Mutations in a minibinder against a predicted ester cyclase from Neisseriaceae

A threonine on a loop of the target, a predicted ester cyclase from Neisseriaceae, is hydrogen-bonded by both helices of the starting 63-residue minibinder. Beside it lies a largely hydrophobic surface with charged residues at its rim. All structures and outcomes here are computational: each verdict comes from a prediction, not an assay.

Target sequence: MTLTPNQQNVVDFYDMVFNQHKAAEAAEQYLADDYIQHNPTLADGKDGFVASVSPILAAVPTLRAEIKRVIAQDDLVVLHVHMKMHEADIGKAIVDIFRVNADGKLSEHWDVIQDIPEQAANGNGMF

Starting binder sequence: SNSDEERAAALELFKIIIELIDAIEKILKENGDDDEKTKALKEILKILEKIANFLFDKLFGNQ

Structure prediction before any mutation:
Amino acid sequence: MTLTPNQQNVVDFYDMVFNQHKAAEAAEQYLADDYIQHNPTLADGKDGFVASVSPILAAVPTLRAEIKRVIAQDDLVVLHVHMKMHEADIGKAIVDIFRVNADGKLSEHWDVIQDIPEQAANGNGMF
Amino acid sequence: SNSDEERAAALELFKIIIELIDAIEKILKENGDDDEKTKALKEILKILEKIANFLFDKLFGNQ
Repeated sequence: MTLTPNQQNVVDFYDMVFNQHKAAEAAEQYLADDYIQHNPTLADGKDGFVASVSPILAAVPTLRAEIKRVIAQDDLVVLHVHMKMHEADIGKAIVDIFRVNADGKLSEHWDVIQDIPEQAANGNGMF
Repeated sequence: SNSDEERAAALELFKIIIELIDAIEKILKENGDDDEKTKALKEILKILEKIANFLFDKLFGNQ
């Protein structure tokens, strides 16, 4: 996979948080000191990310994320993600958008989360 | 309402639901899909999945 450095940093951060469940270590290594969160259910800042996400990972040790697509433009990296709470979970379809600063640190985050229905109007799946 | 208390309650319940799902999945894995005894467990699992999905939305946001 031929990712740019920014794409690789975002992928590595995401994997460390949602597959390795190392939110505090990931935040220290990859998030900028001025990190801005736009998801209204998560607290702002680097410490806010850790405080909001770490308890969820502890409650759901089986949570895993599969990155389906990585897209970049300018200083933004977009992940298309299939997140599952456990192996048999149908999961969620997620789009995460990260800004990466000049130092290669993740400085800003947005997302949208879509339910994956059991029945769909087409047979193509969500990914 | 107190969003911190609501979040803590949601996290506590989430952990319990995930543990129940894990236990049922282990039973189903050992018994396979080919007998009537597992049909009831599969229906219970569907209900637990709905609850887990609701809790996920509350904690991570689903807009």

1. Phe56Met alters a ring on binder helix 2 that lies against the target's Met83, Met85 and Lys92. This candidate is predicted to bind more weakly than the starting design. The methionine touches target Ile56 and Met85 but not Met83 or Lys92, suggesting that the slimmer side chain covers this patch less well.

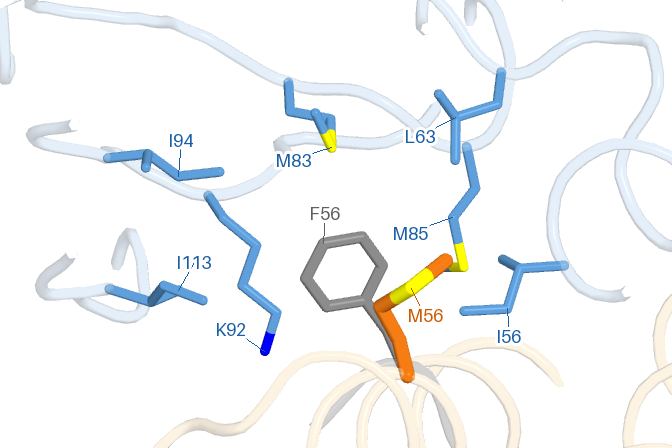
Phe56Met, with the old side chain in gray, the new one in orange and target residues, including Ile56, Met83, Met85 and Lys92, in blue. Only one of the repeated predictions is pictured each time, with dashes for its possible hydrogen bonds; a bond that most other predictions lack is treated as absent in the text.

2. Asp22Val replaces a helix 1 residue with no steady target contact. The modelled complex is likely tighter than the starting one, and the mutation is kept. Valine only grazes target Thr62, while binder Ile18 gains contact with target Met85 and binder Asn53 loses its hydrogen bond to target Lys92. Removing a charge beside the hydrophobic contacts may help them settle.

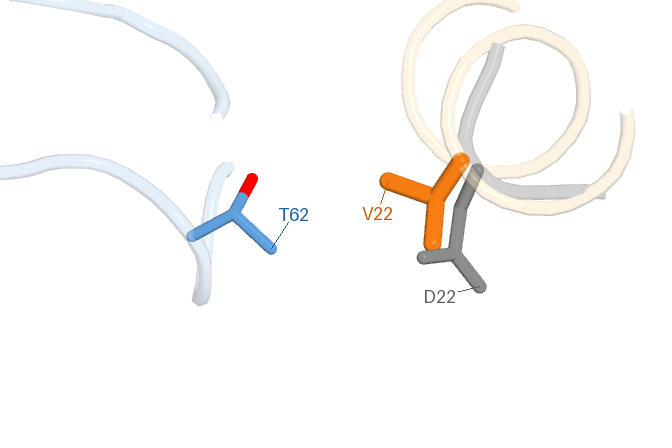
Asp22Val beside target Thr62.

3. Phe14Leu shrinks a helix 1 side chain that rests on target Val60 and Met85. Judged against the best design so far, this candidate's predicted hold is firmer, and the mutation is carried forward. Leucine retains only Val60, but binder Phe56 now reaches target Ile56 and Leu63, and binder Phe60 reaches target Leu42. The smaller residue may let helix 2 seat better, although binder Asn62 loses touch with target Ile113 and Asp115.

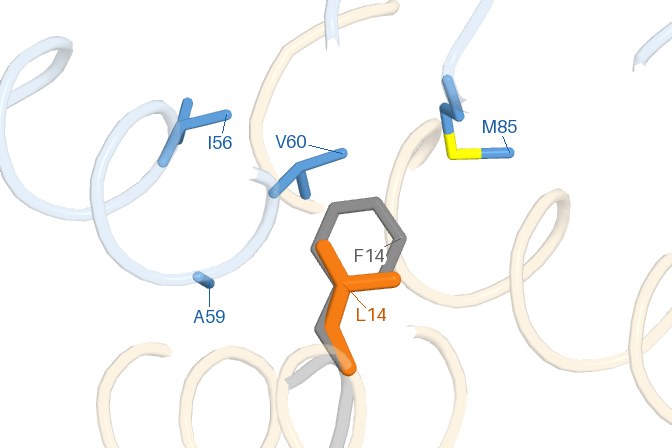
Phe14Leu near target Ile56, Ala59, Val60 and Met85.

4. Asp57Asn neutralizes a helix 2 residue that forms a salt bridge with target Lys92 but sits near the like charge of target Asp115. With this mutation, the best design so far is expected to be matched, so it stands. Asparagine hydrogen-bonds to both residues, and binder Asn53 also bonds to Asp115. The lost attraction and the relieved repulsion may roughly cancel.

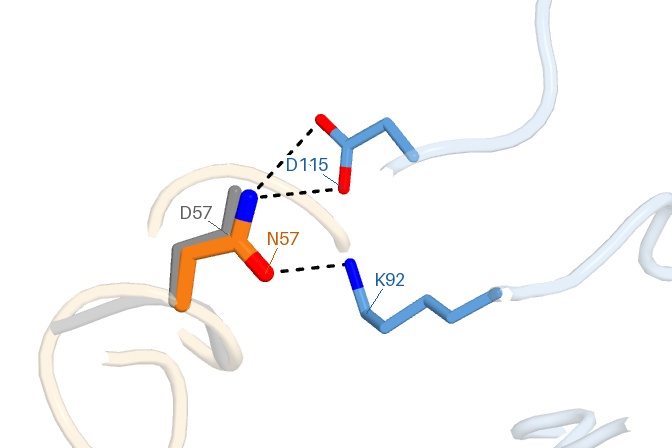
Asp57Asn with target Lys92 and Asp115.

5. Asp57Tyr puts an aromatic ring in place of the same aspartate, between target Lys92 and Asp115. The computed effect is reduced target engagement, and the mutation is dropped. Tyrosine leans on target Ile113 and Asp115 and hydrogen-bonds to the latter. However, binder Phe56 loses target Ile56 and Leu63, and binder Phe60 loses Ile113, so the ring's bulk probably disturbs neighboring packing.

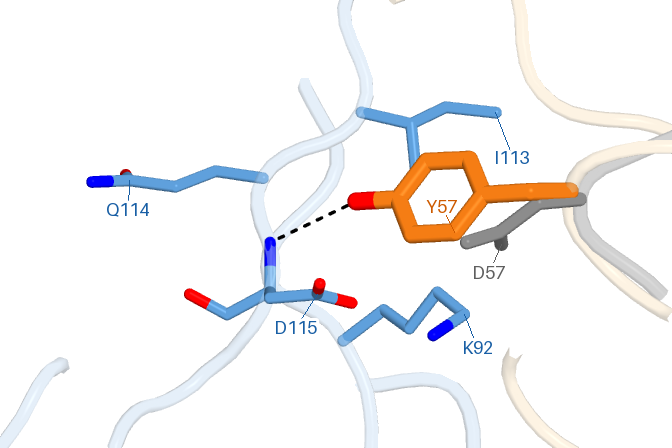
Asp57Tyr among target Lys92, Ile113, Gln114 and Asp115.

6. Phe56Met is tested again, now that the ring touches target Ile56 and Leu63 as well as Met83, Met85 and Lys92. This candidate is predicted to bind about as strongly as the best design so far, which is retained. Methionine again contacts just Ile56 and Met85. The contacts do not explain the difference from candidate 1, though the intervening Asp22Val and Phe14Leu may make the ring more dispensable.

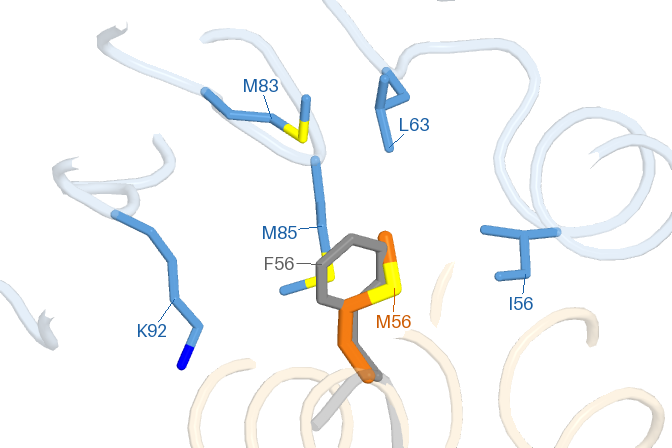
Phe56Met among target Ile56, Leu63, Met83, Met85 and Lys92.

7. Leu59Gln changes a helix 2 residue whose side chain meets target Ile56 and whose backbone hydrogen-bonds to target Thr41. The modelled complex is likely looser than with the best design so far, and leucine stays. Glutamine still touches Ile56, but the backbone bond disappears, as do contacts from binder Phe56 to target Met83, binder Phe60 to target Ile113 and binder Lys29 to target Glu87. A polar amide plausibly seats the helix end less well against a hydrophobic partner.

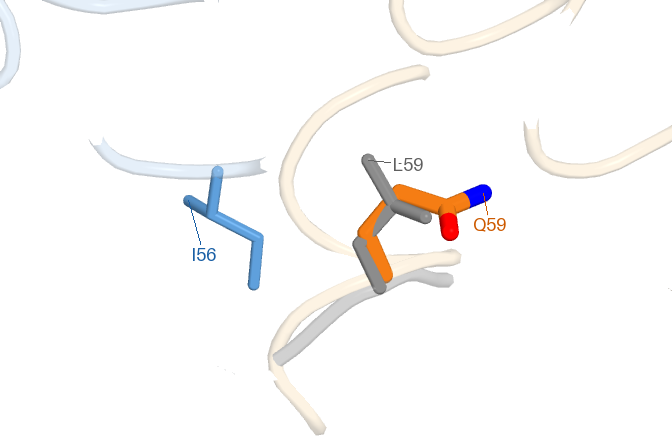
Leu59Gln beside target Ile56.

8. Glu12Ala trims a helix 1 residue that makes no lasting contact with the target. Against the best design so far, the predicted hold is neither firmer nor looser, and the mutation is not adopted. Alanine makes no contact either, consistent with a position outside the interface.

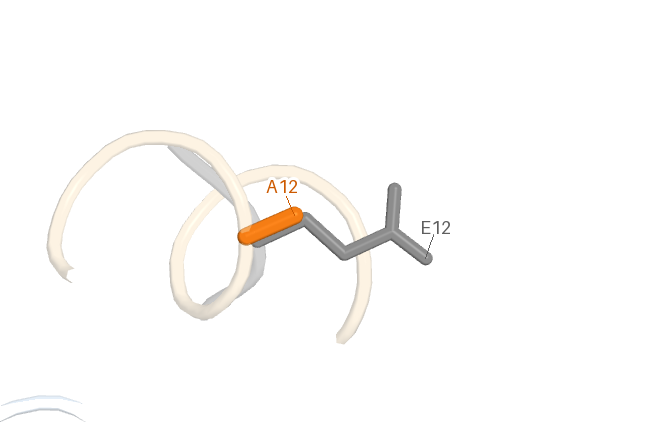
Glu12Ala, with no target residue close enough to be drawn.

9. Asp57Ser shortens the helix 2 aspartate that pairs with target Lys92 near Asp115. This candidate is expected to equal the best design so far and does not replace it. Serine merely brushes target Thr41, while binder Asn62 regains its hydrogen bond to Asp115. As with asparagine, the salt bridge appears expendable when the nearby repulsion goes too.

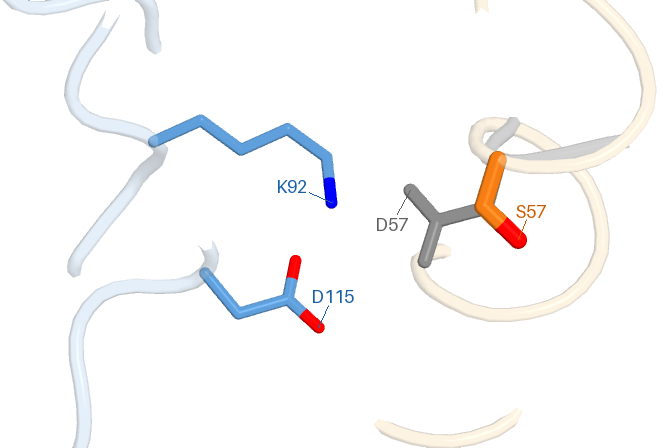
Asp57Ser with target Lys92 and Asp115.

10. Lys15Met removes the charge from a helix 1 side chain lying against target Ala59. Computed engagement is comparable to that of the best design so far, which keeps its lysine. Methionine preserves the contact, suggesting that an aliphatic chain suffices here. Binder Lys29 loses its salt bridge to target Glu87 without evident cost.

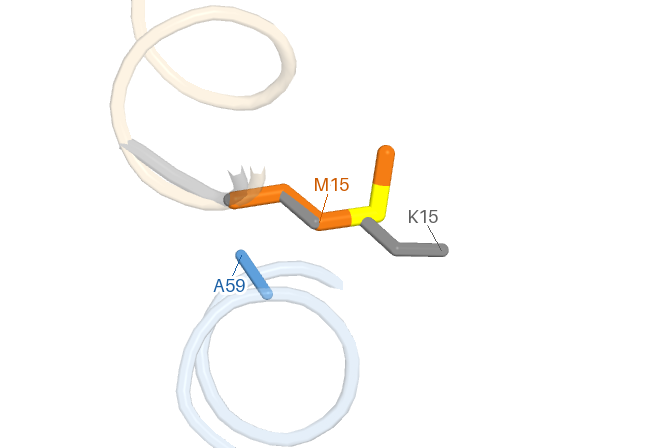
Lys15Met beside target Ala59.

11. Ile18Met exchanges a branched helix 1 residue, in contact with target Val60 and Met85, for a flexible one. Predicted binding is about as strong as for the best design so far, so isoleucine remains. Methionine keeps both partners and adds target His86, while binder Leu14 reaches target Ala59 and binder Glu49 hydrogen-bonds to His86. Either hydrophobic side chain seems to fill this space adequately.

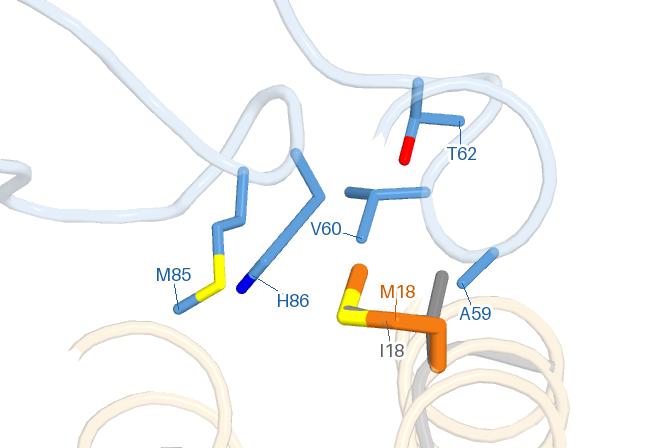
Ile18Met near target Val60, Met85 and His86.

12. Ala52Leu + Lys58Ala + Phe60Lys alters helix 2. Ala52 touches target Met85, Lys58 skims target Thr41, and Phe60 nestles among target Phe18, Leu42, Ile56, Met83 and Ile113 while its backbone bonds to Asn39 and Thr41. The modelled complex is likely far looser than with the best design so far, and the set is discarded. Leu52 keeps Met85 and Ala58 has no steady partner. Lys60 touches only Thr41, losing the hydrophobic contacts and backbone bonds. A charge at this pocket is the likeliest cause, though no mutation is tested alone.

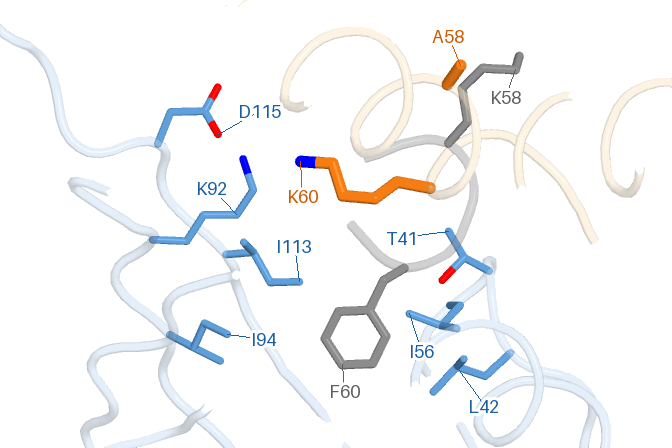
Phe60Lys + Lys58Ala near target Thr41, Leu42, Ile56 and Ile113.

13. Arg7Tyr replaces a helix 1 arginine that hydrogen-bonds to the backbone of target Thr41 and Ser52. Relative to the best design so far, the predicted hold is much looser, and arginine is retained. Tyrosine keeps the Ser52 bond but not the one to Thr41, and binder Phe60 loses target Ile113. A single hydroxyl probably cannot bridge the target's loop and helix as the broad guanidinium group does.

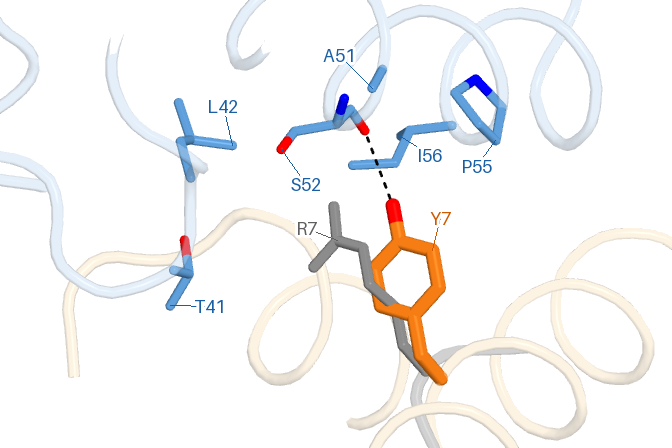
Arg7Tyr near target Thr41, Ser52, Pro55 and Ile56.

14. Glu25Val + Phe56Met + Phe60Met spans both helices. Glu25, on helix 1, hydrogen-bonds to target His86 and the Ala88 backbone, while the helix 2 rings cover the target's hydrophobic patch, including Ile56 and Met83. The best design so far is expected to be outperformed, and all three mutations are carried forward. Val25 rests on target Glu87 and Ala88, and Met56 on Ile56 and Met85. Met60 touches Ile56 and Met83 and preserves the backbone bonds to Asn39 and Thr41, while binder Asn62 bonds to target Asp115. Phe56Met alone was neutral in candidate 6, so the gain may come from removing an acid beside Glu87, from a more pliable fit at position 60, or from the combination.

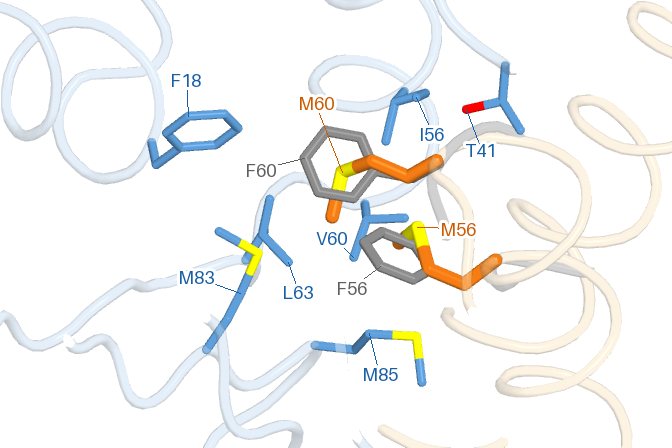
Phe60Met + Phe56Met among target Phe18, Thr41, Ile56, Met83 and Met85.

15. Asp57Asn is revisited in this new setting, where the aspartate still pairs with target Lys92 near Asp115. Computed engagement is comparable to that of the best design so far, and aspartate stays. Asn57 and binder Asn53 each hydrogen-bond to both target residues, and binder Met56 reaches Lys92, but binder Asn62 loses its bond to Asp115. These exchanges apparently offset one another.

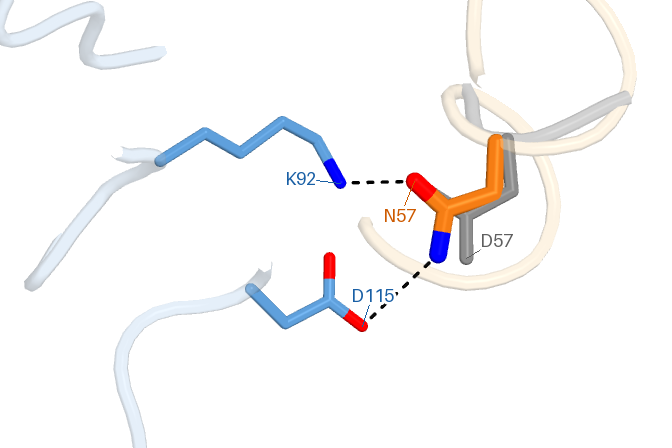
Asp57Asn between target Lys92 and Asp115.

16. Val25Lys + Asp57Lys + Leu59Asn changes the valine against target Glu87 and Ala88, the aspartate paired with target Lys92, and the leucine meeting target Ile56 and Thr41. This candidate is predicted to bind far more weakly than the best design so far and is set aside. Lys25 touches only Ala88, and Lys57 forms a salt bridge with target Asp115 but lies near the like charge of Lys92. Asn59 keeps Ile56, yet both it and binder Arg7 lose their bonds to Thr41. The resemblance to Leu59Gln implicates position 59, although the effects cannot be separated.

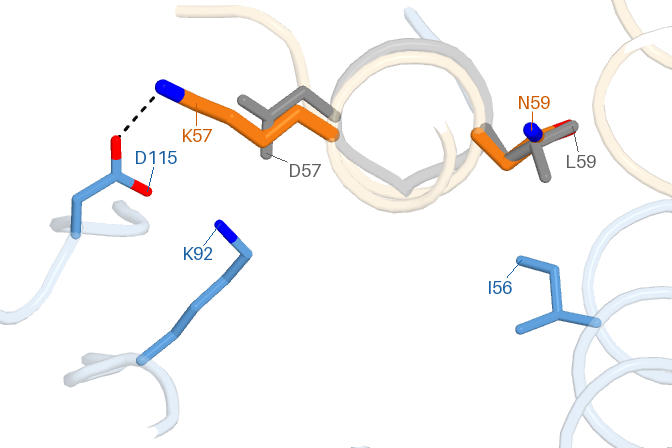
Asp57Lys + Leu59Asn with target Ile56, Lys92 and Asp115.

The best design overall is candidate 14, carrying Phe14Leu + Asp22Val + Glu25Val + Phe56Met + Phe60Met. It is predicted to bind far better than the starting design, with a confidently modelled interface.

Final binder sequence: SNSDEERAAALELLKIIIELIVAIVKILKENGDDDEKTKALKEILKILEKIANFLMDKLMGNQ

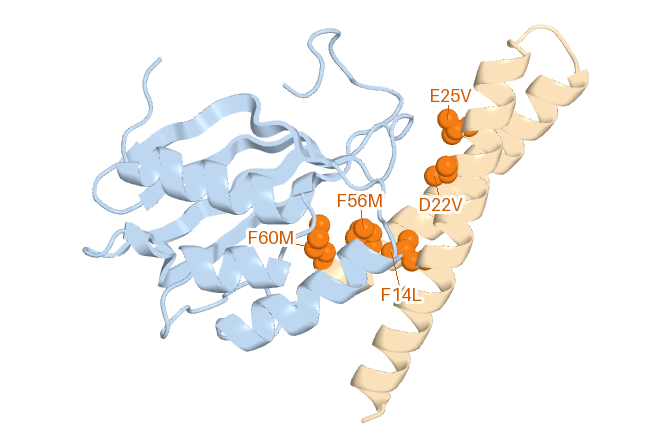
The whole final complex, with the target in pale blue, the binder in pale orange and side chains that differ from the start as orange spheres.

The predictions favor a binder that grips the target's Asn39–Thr41 loop, using Arg7 to bridge Thr41 and Ser52 and the backbone of binder residues 59 to 61 for further hydrogen bonds. Target Ile56, Val60, Met83 and Met85 are best served by hydrophobic side chains: leucine at binder positions 11, 14 and 59, isoleucine or methionine at 18, and, in the best combination, methionine at 56 and 60. At the edge, valine is favored over aspartate at binder position 22 and accompanies the gain at 25. Position 57 accepts aspartate, asparagine or serine, and the changes tried at 12 and 15 matter little. The predictions argue against tyrosine at 7 or 57, a polar side chain at 59 and, less directly, a charge at 60.